# Side chains at a nanobody's interface with a PepSY domain protein

The target was a bacterial PepSY domain-containing protein, and the sequence used may represent a single domain of it.

Target sequence: MKVNLRTGSRLALMLLAICASASARDLGQDEALHLRQKGIIAPLEHLLGPALARYPGARLLDAELEEHKDRPVRYIYEIELLTVDGVVRELELDANTGELLKDKEDD

The site consisted of a helix, the turn and strand that follow it, and neighboring loops. The binder was a nanobody of 117 residues.

Starting nanobody: QLQLVESGGGLVQAGGSMRLSCAASGSISGLTLGWHRQAPGKQRELVAAIYDRFTFYDDSVKGRFTISRDNTKNTVYLQMNSLKVEDTAVYYCARFDLLGGIIKAYWGQGTQVTVSS

The predicted pose of the binder on its target:
């Protein structure tokens, strides 16, 4: 999955380092494919609609699949966009339904 | 180049209903399409979007507005129910694409919706 390869590679290294957050982790390409094949998540391209429609002109910086064991929504796509205003937005989408769960300025 | 033409706007009483149409000059299959609106003195804002079977709504219109599409007619619709004076705006149909990592929008000309009290 090309959309998460950069982030997946970085965060594979960070998975060893991010145990402090305990309840969230980034998922690798093989895990994402497995979840898609079981119908647990939808392909990201099917769920990008909110980002495409909400932020015309923005640049897609990153997209990653996260597992959140302590949240009501277990699998989330985290998407980072650089808006035309120069602001980085972080969007969280329910990886099964595409529901927009969060849209905030990212540091 | 795909052209988008909005129609169906006009004057409607608060509490009323209206359906907007967006006719495309070619196939809309596989495209992300949506409606934005711009009220006087305000920035253009997303109302609703559709990609494949997935739909999205701004919180201000959830439960009142429904986006849909008919691929055989290359047309996207916005059904607006329980209209409020605050829904008064120019409504724009658009398609959206991700080109080289950048979100590109292609806008229609807009149709005016005026909700009177």
């Amino acid at each position: 999955m090309k959309v998460n390869l950069r982030t997946g590679s970085r965060l594979a290294l960070m998975l060893l380092a991010i145990c402090a957050s305990a309840s969230a982790r980034d998922l690798g390409q093989d895990e994402a494919l497995h979840l898609r094949q079981k119908g647990i998540i939808a392909p990201l391209e099917h769920l990008l609609g909110p980002a495409l429609a909400r932020y015309p002109g923005a640049r897609l910086l990153d997209a990653e699949l996260e597992e959140h064991k302590d949240r009501p929504v277990r699998y989330i796509y985290e998407i980072e966009l650089l808006t035309v205003d120069g602001v980085v937005r972080e969007l969280e989408l329910d990886a099964n339904t595409g529901e927009l769960l969060k849209d905030k300025e990212d540091d | 180049q795909l052209q988008l033409v909005e129609s169906g706007g006009g004057l409607v009483q608060a509490g009323g209903s209206m359906r907007l149409s967006c006719a495309a000059s070619g196939s809309i299959s596989g495209l992300t399409l949506g409606w934005h609106r711009q009220a006087p003195g305000k920035q253009r804002e997303l109302v609703a979007a559709i990609y494949d079977r997935f739909t999205f709504y701004d919180d201000s219109v959830k439960g009142r507005f429904t986006i849909s599409r008919d691929n055989t007619k290359n047309t996207v619709y916005l059904q607006m129910n329980s209209l409020k004076v605050e829904d008064t705006a120019v409504y724009y149909c658009a398609r959206f694409d991700l080109l080289g990592g950048i979100i590109k929008a292609y806008w229609g000309q807009g149709t005016q919706v005026t909700v009177s009290s």

All structures and effects described here came from calculation, and none was measured in an experiment. Residues are numbered sequentially along each chain, without an antibody numbering scheme.

In the starting model, the nanobody's first two binding loops, CDR1 and CDR2, lay against the target helix running from His46 to Arg54. CDR3 covered the turn at target Pro56 and paired with the strand from Gly57 to Leu60. Each variant was made from, and compared with, the best design up to that point, called the baseline.

## CDR2 on the helix and CDR3 along the strand

The first variant combined F54D and D58W in CDR2. Binder Phe54 had rested on target Leu47, while binder Asp58 had only grazed target Arg54. The pair was predicted to destabilize the complex greatly. No reliable binding arrangement emerged, so there were no new contacts to inspect. Placing a charge beside a leucine and removing an acid near an arginine could both have been costly, but their effects could not be separated.

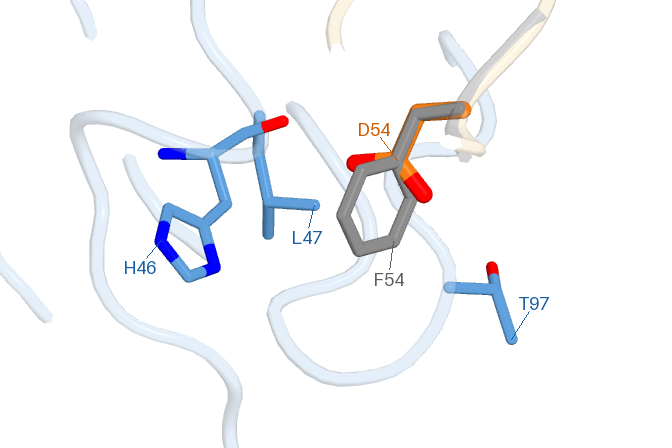
The F54D swap near target His46, Leu47 and Thr97, with the old side chain in gray, the new one in orange and target residues in blue. The close-ups each come from a single predicted structure, whose polar contacts are dashed; a bond that most other predictions lack is treated as absent in the text.

Next came Y51F with G101R. Binder Tyr51 had leaned on target His46, and binder Gly101 had formed a backbone-to-backbone hydrogen bond with target Leu60. The swaps were predicted to be harmless but brought no clear gain, and the baseline stayed unchanged. Phe51 still met His46, suggesting that the ring mattered more than its hydroxyl. Arg101 kept the backbone bond, lay against target Arg59 and hydrogen-bonded to the backbone of Leu60 and Leu61. These additions may have been offset elsewhere, since binder Ile102 lost contact with target Gly57, as did binder Ala105 with target Pro56.

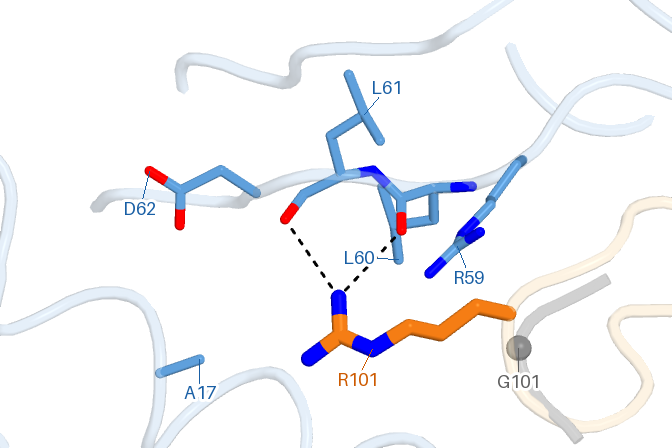
The G101R swap beside target Arg59, Leu60, Leu61 and Asp62.

## CDR3 at the end of the helix

F96P and I103N changed two hydrophobic CDR3 residues together. Phe96 had touched target Leu52, Ala53 and Pro56. Ile103 had nestled among target Leu52, Tyr55, Pro56 and Ala58, its backbone hydrogen-bonded to those of Gly57 and Ala58. The calculation strongly disfavored this variant and could not place it with confidence. Proline restricts the backbone and asparagine brings a polar amide into nonpolar surroundings, so either might have disturbed the loop's fit.

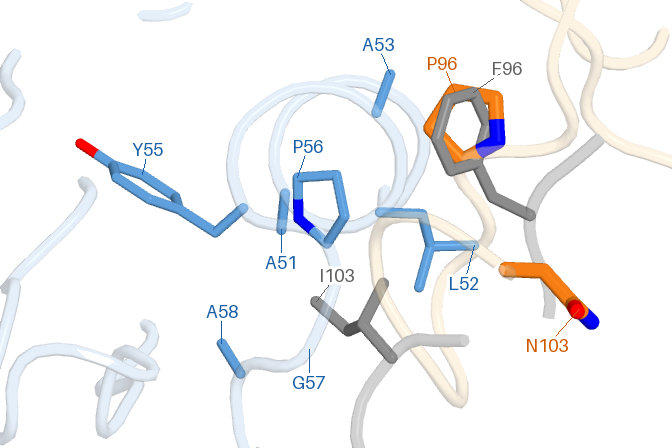
The I103N and F96P swaps by target Leu52, Ala53, Tyr55, Pro56 and Ala58.

Another variant paired F96S with I102L, replacing the ring that met target Leu52, Ala53 and Pro56 and the isoleucine that lay over target Gly57 and Arg59. Predicted binding was weaker. Ser96 touched Leu52 and hydrogen-bonded to its backbone but no longer reached Ala53 or Pro56, while Leu102 retained only Gly57. The new polar bond probably did not repay the packing lost across the two positions.

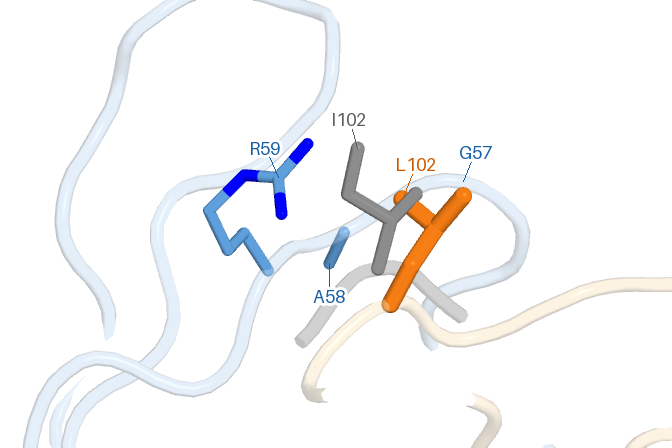
The I102L swap alongside target Gly57, Ala58 and Arg59.

F96W, made alone, enlarged the binder ring facing target Leu52, Ala53 and Pro56. This was expected to reduce affinity sharply. The model offered no dependable placement, but because the swap stood alone, the loss belonged to position 96. A reasonable inference is that tryptophan's double ring was too large for the space at the end of the helix.

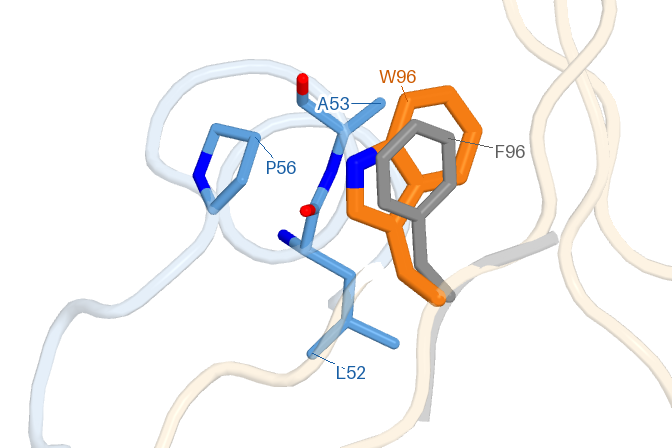
The F96W swap facing target Leu52, Ala53 and Pro56.

The same F96W swap was then joined by Y51R, which replaced the binder tyrosine resting on target His46. This combination was also disfavored relative to the baseline, though less severely than F96W alone. Its geometry remained uncertain, so contacts could not explain why the arginine softened the penalty.

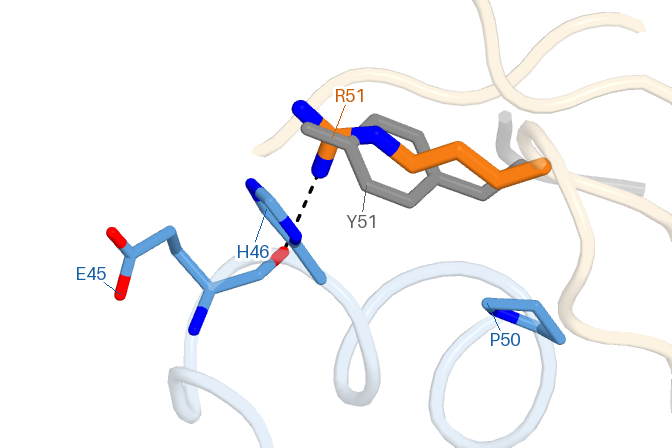
The Y51R swap near target Glu45, His46 and Pro50.

A49F and F96V added bulk in CDR2 while removing it from CDR3. Binder Ala49 had just brushed target Ala53, which binder Phe96 also contacted along with Leu52 and Pro56. Predicted binding became much weaker, and no trustworthy structure of the complex resulted. A phenyl ring may not have fitted where a methyl group sat close to the helix, although the variant did not reveal what valine alone would do.

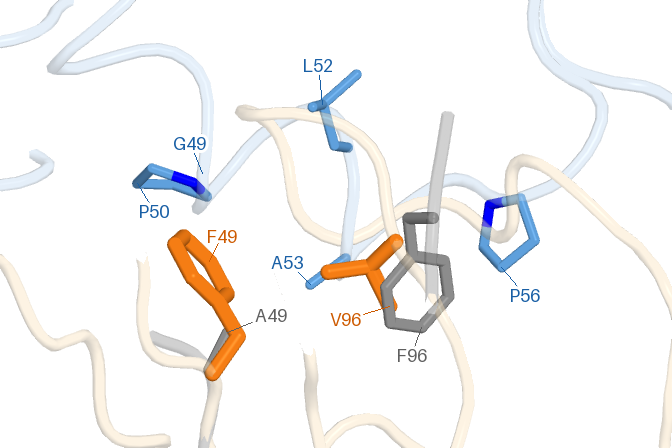
The F96V and A49F swaps around target Gly49, Pro50, Leu52, Ala53 and Pro56.

## Around the target's proline turn

F54S was tested with I103Y. Binder Phe54 had covered target Leu47, and binder Ile103 had occupied the patch formed by target Leu52, Tyr55, Pro56 and Ala58. Together they were predicted to be harmful. Ser54 made only glancing contacts, although binder Ala49 now met target Pro50. Tyr103 preserved the backbone pairing, but its ring lay against target Gly49, Leu52 and Ala53, with a hydrogen bond to the Gly49 backbone. Leaving the turn, uncovering Leu47, or both could account for the result.

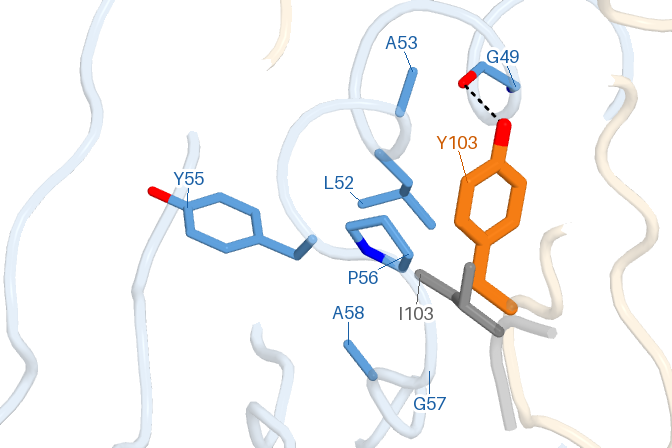
The I103Y swap with target Gly49, Leu52, Ala53 and the stretch from Tyr55 to Ala58.

D58W and I103W put tryptophans in place of the binder aspartate that skimmed target Arg54 and the isoleucine seated between target Leu52 and the turn. A large loss of affinity was expected. Without a credible model of the bound state, crowding at either position was a plausible but unconfirmed cause.

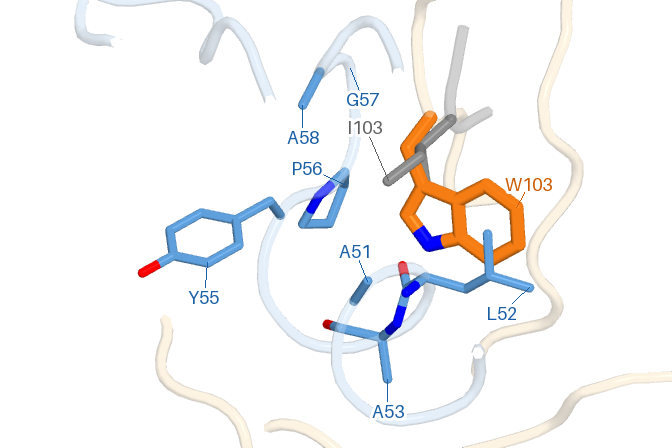
The I103W swap among target Leu52, Tyr55, Pro56 and Ala58.

I102Y and I103L altered adjacent binder isoleucines, the first lying on target Gly57 and Arg59 and the second on Leu52, Tyr55, Pro56 and Ala58. The variant was heavily disfavored by the calculation, which left its orientation unresolved. Isoleucine branches at the beta carbon, next to the backbone, and tends to support an extended strand. Losing that feature at both positions may have undermined pairing with the target strand.

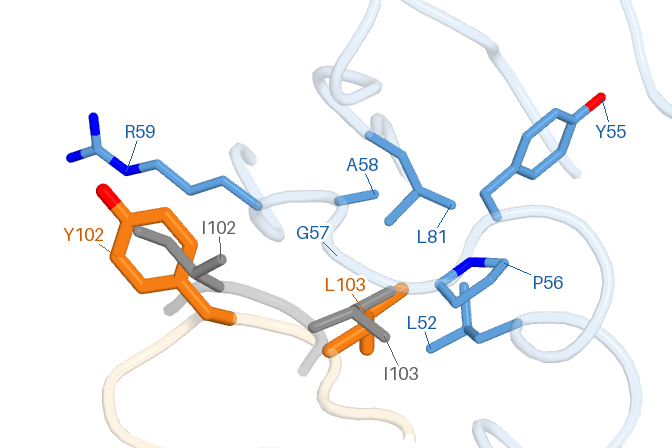
The I103L and I102Y swaps near target Leu52 and the segment from Tyr55 to Arg59.

The single swap A105V added two methyl groups to a binder residue that sat against target Pro56. It was predicted to destabilize the complex. The new contacts could not be assigned reliably, but the result suggested little spare room beside the proline ring.

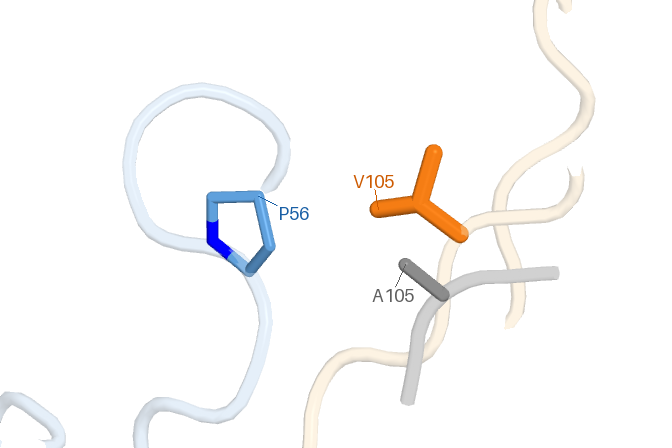
The A105V swap next to target Pro56.

## The helix face and its neighbors

In the variant carrying F54L and L98Y, the old binder phenylalanine had touched target Leu47 and the old leucine had bridged target Leu52 and Leu60. These swaps were expected to reduce affinity. Leu54 contacted target His46 and Leu47, and binder Ala49 gained target Pro50. However, Tyr98 held only Leu60, and binder Ile103 lost target Tyr55. Poorer CDR3 packing was a likely contributor, though neither swap was tested alone.

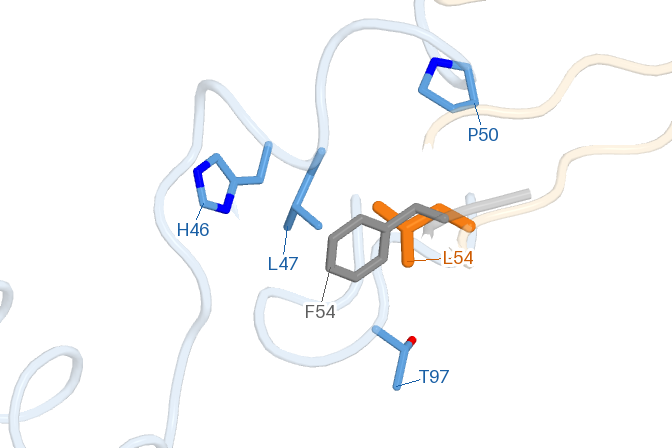
The F54L swap beside target His46, Leu47, Pro50 and Thr97.

T32N in CDR1 came with I103V in CDR3. Thr32 had rested on target Gly49 and Leu52, and Ile103 on target Leu52, Tyr55, Pro56 and Ala58. The calculation favored the pair, and both swaps entered the baseline. Asn32 gave up Leu52 but stayed against Gly49 and hydrogen-bonded to its backbone. Val103 kept the isoleucine's packing partners and backbone bonds, consistent with a compact, beta-branched residue suiting the turn. The gain could have come from either change.

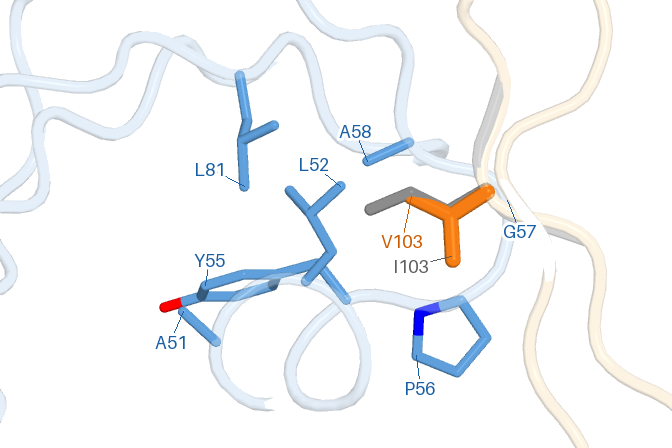
The I103V swap with target Leu52, Tyr55, Pro56, Gly57 and Ala58.

On this new baseline, N32H and D58Y replaced the binder asparagine bonded to target Gly49 and the aspartate at the fringe of target Arg54. The combination was predicted to be harmful and was not kept. His32 touched target Gly49 and Leu52 and hydrogen-bonded to the backbone of Glu45 instead, while Tyr58 found no consistent partner. Removing a negative charge near Arg54 may have mattered, as may the relocated hydrogen bond.

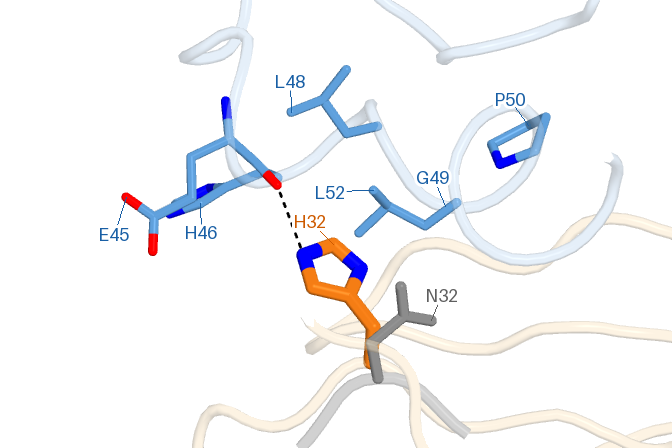
The N32H swap near target Glu45, Gly49 and Leu52.

F56L changed only a CDR2 phenylalanine, which in the current baseline contacted target Pro50, Arg54 and Leu100. Predicted binding was much stronger, and the swap was carried forward. Leu56 retained those partners and also reached target Ala51. In the nanobody framework, His36 gained contact with target Pro56, and Lys62 formed a salt bridge with target Glu99. The smaller, branched side chain probably fitted between helix and loop better than a flat ring, allowing neighboring residues to settle against the target.

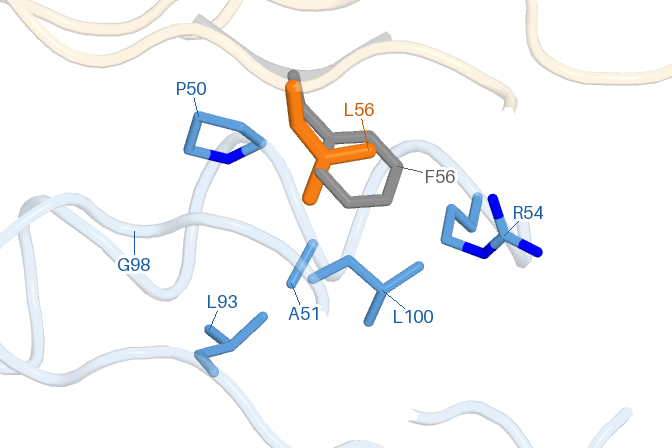
The F56L swap among target Pro50, Ala51, Arg54 and Leu100.

N32T and F96I were then applied together. Binder Asn32 had touched and hydrogen-bonded to target Gly49, and binder Phe96 by now packed only against target Ala53. The variant was expected to enhance affinity and became the baseline. The restored Thr32 lacked the hydrogen bond but touched target Gly49 and Pro50. Ile96 kept Ala53, while binder His36 lost its contact with target Pro56. Isoleucine may have supplied enough nonpolar surface with less bulk, but the contacts did not clearly explain the gain or assign it to one swap.

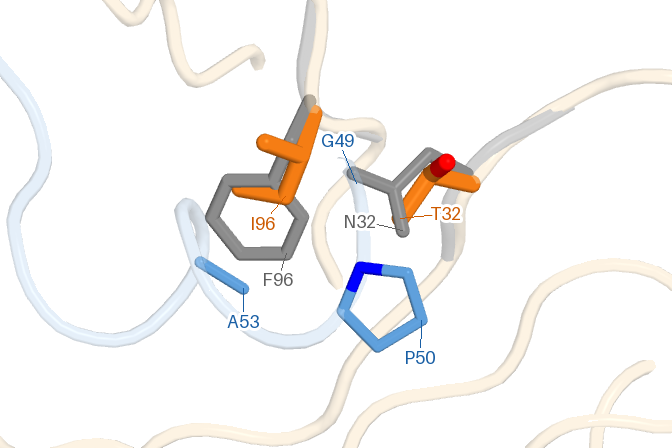
The N32T and F96I swaps along target Gly49, Pro50 and Ala53.

## The interface as a whole

That last variant was the best overall, with much stronger predicted binding than the starting nanobody and a confidently modelled interface. It differed from the start by F56L, F96I and I103V, since position 32 had returned to threonine.

Final nanobody: QLQLVESGGGLVQAGGSMRLSCAASGSISGLTLGWHRQAPGKQRELVAAIYDRFTLYDDSVKGRFTISRDNTKNTVYLQMNSLKVEDTAVYYCARIDLLGGIVKAYWGQGTQVTVSS

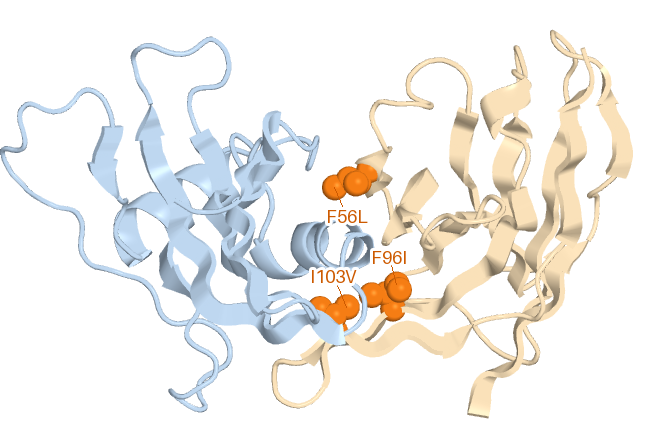
The final complex, with the target in pale blue, the binder in pale orange and side chains that differ from the start as orange spheres.

For this target, the predictions favored compact hydrophobic side chains on the helix and turn, together with backbone pairing along the strand. The clearest preference was for leucine at binder position 56, between target Pro50, Ala51, Arg54 and Leu100. Binder Ile96 on target Ala53 and binder Val103 at the turn belonged to favored pairs, so their individual value was less certain. The backbones of binder Gly101 and Val103 held the target strand, with Leu98 and Ile102 packing alongside and the small Ala105 fitting against target Pro56.

Around this center, the favored design kept binder Thr32 on target Gly49 and Pro50, and aromatic rings at binder positions 51 and 54 over target His46 and Leu47. Its modelled salt bridges joined binder Asp58 to target Arg54 and binder Lys62 to target Glu99.

The predictions argued most directly against extra bulk in the binder, namely tryptophan at 96 and valine at 105. Evidence from paired swaps also cautioned against large aromatics at 49, 58, 98 or 103, small polar residues at 54, 96 or 103, proline at 96, and giving up beta branching at 102 and 103.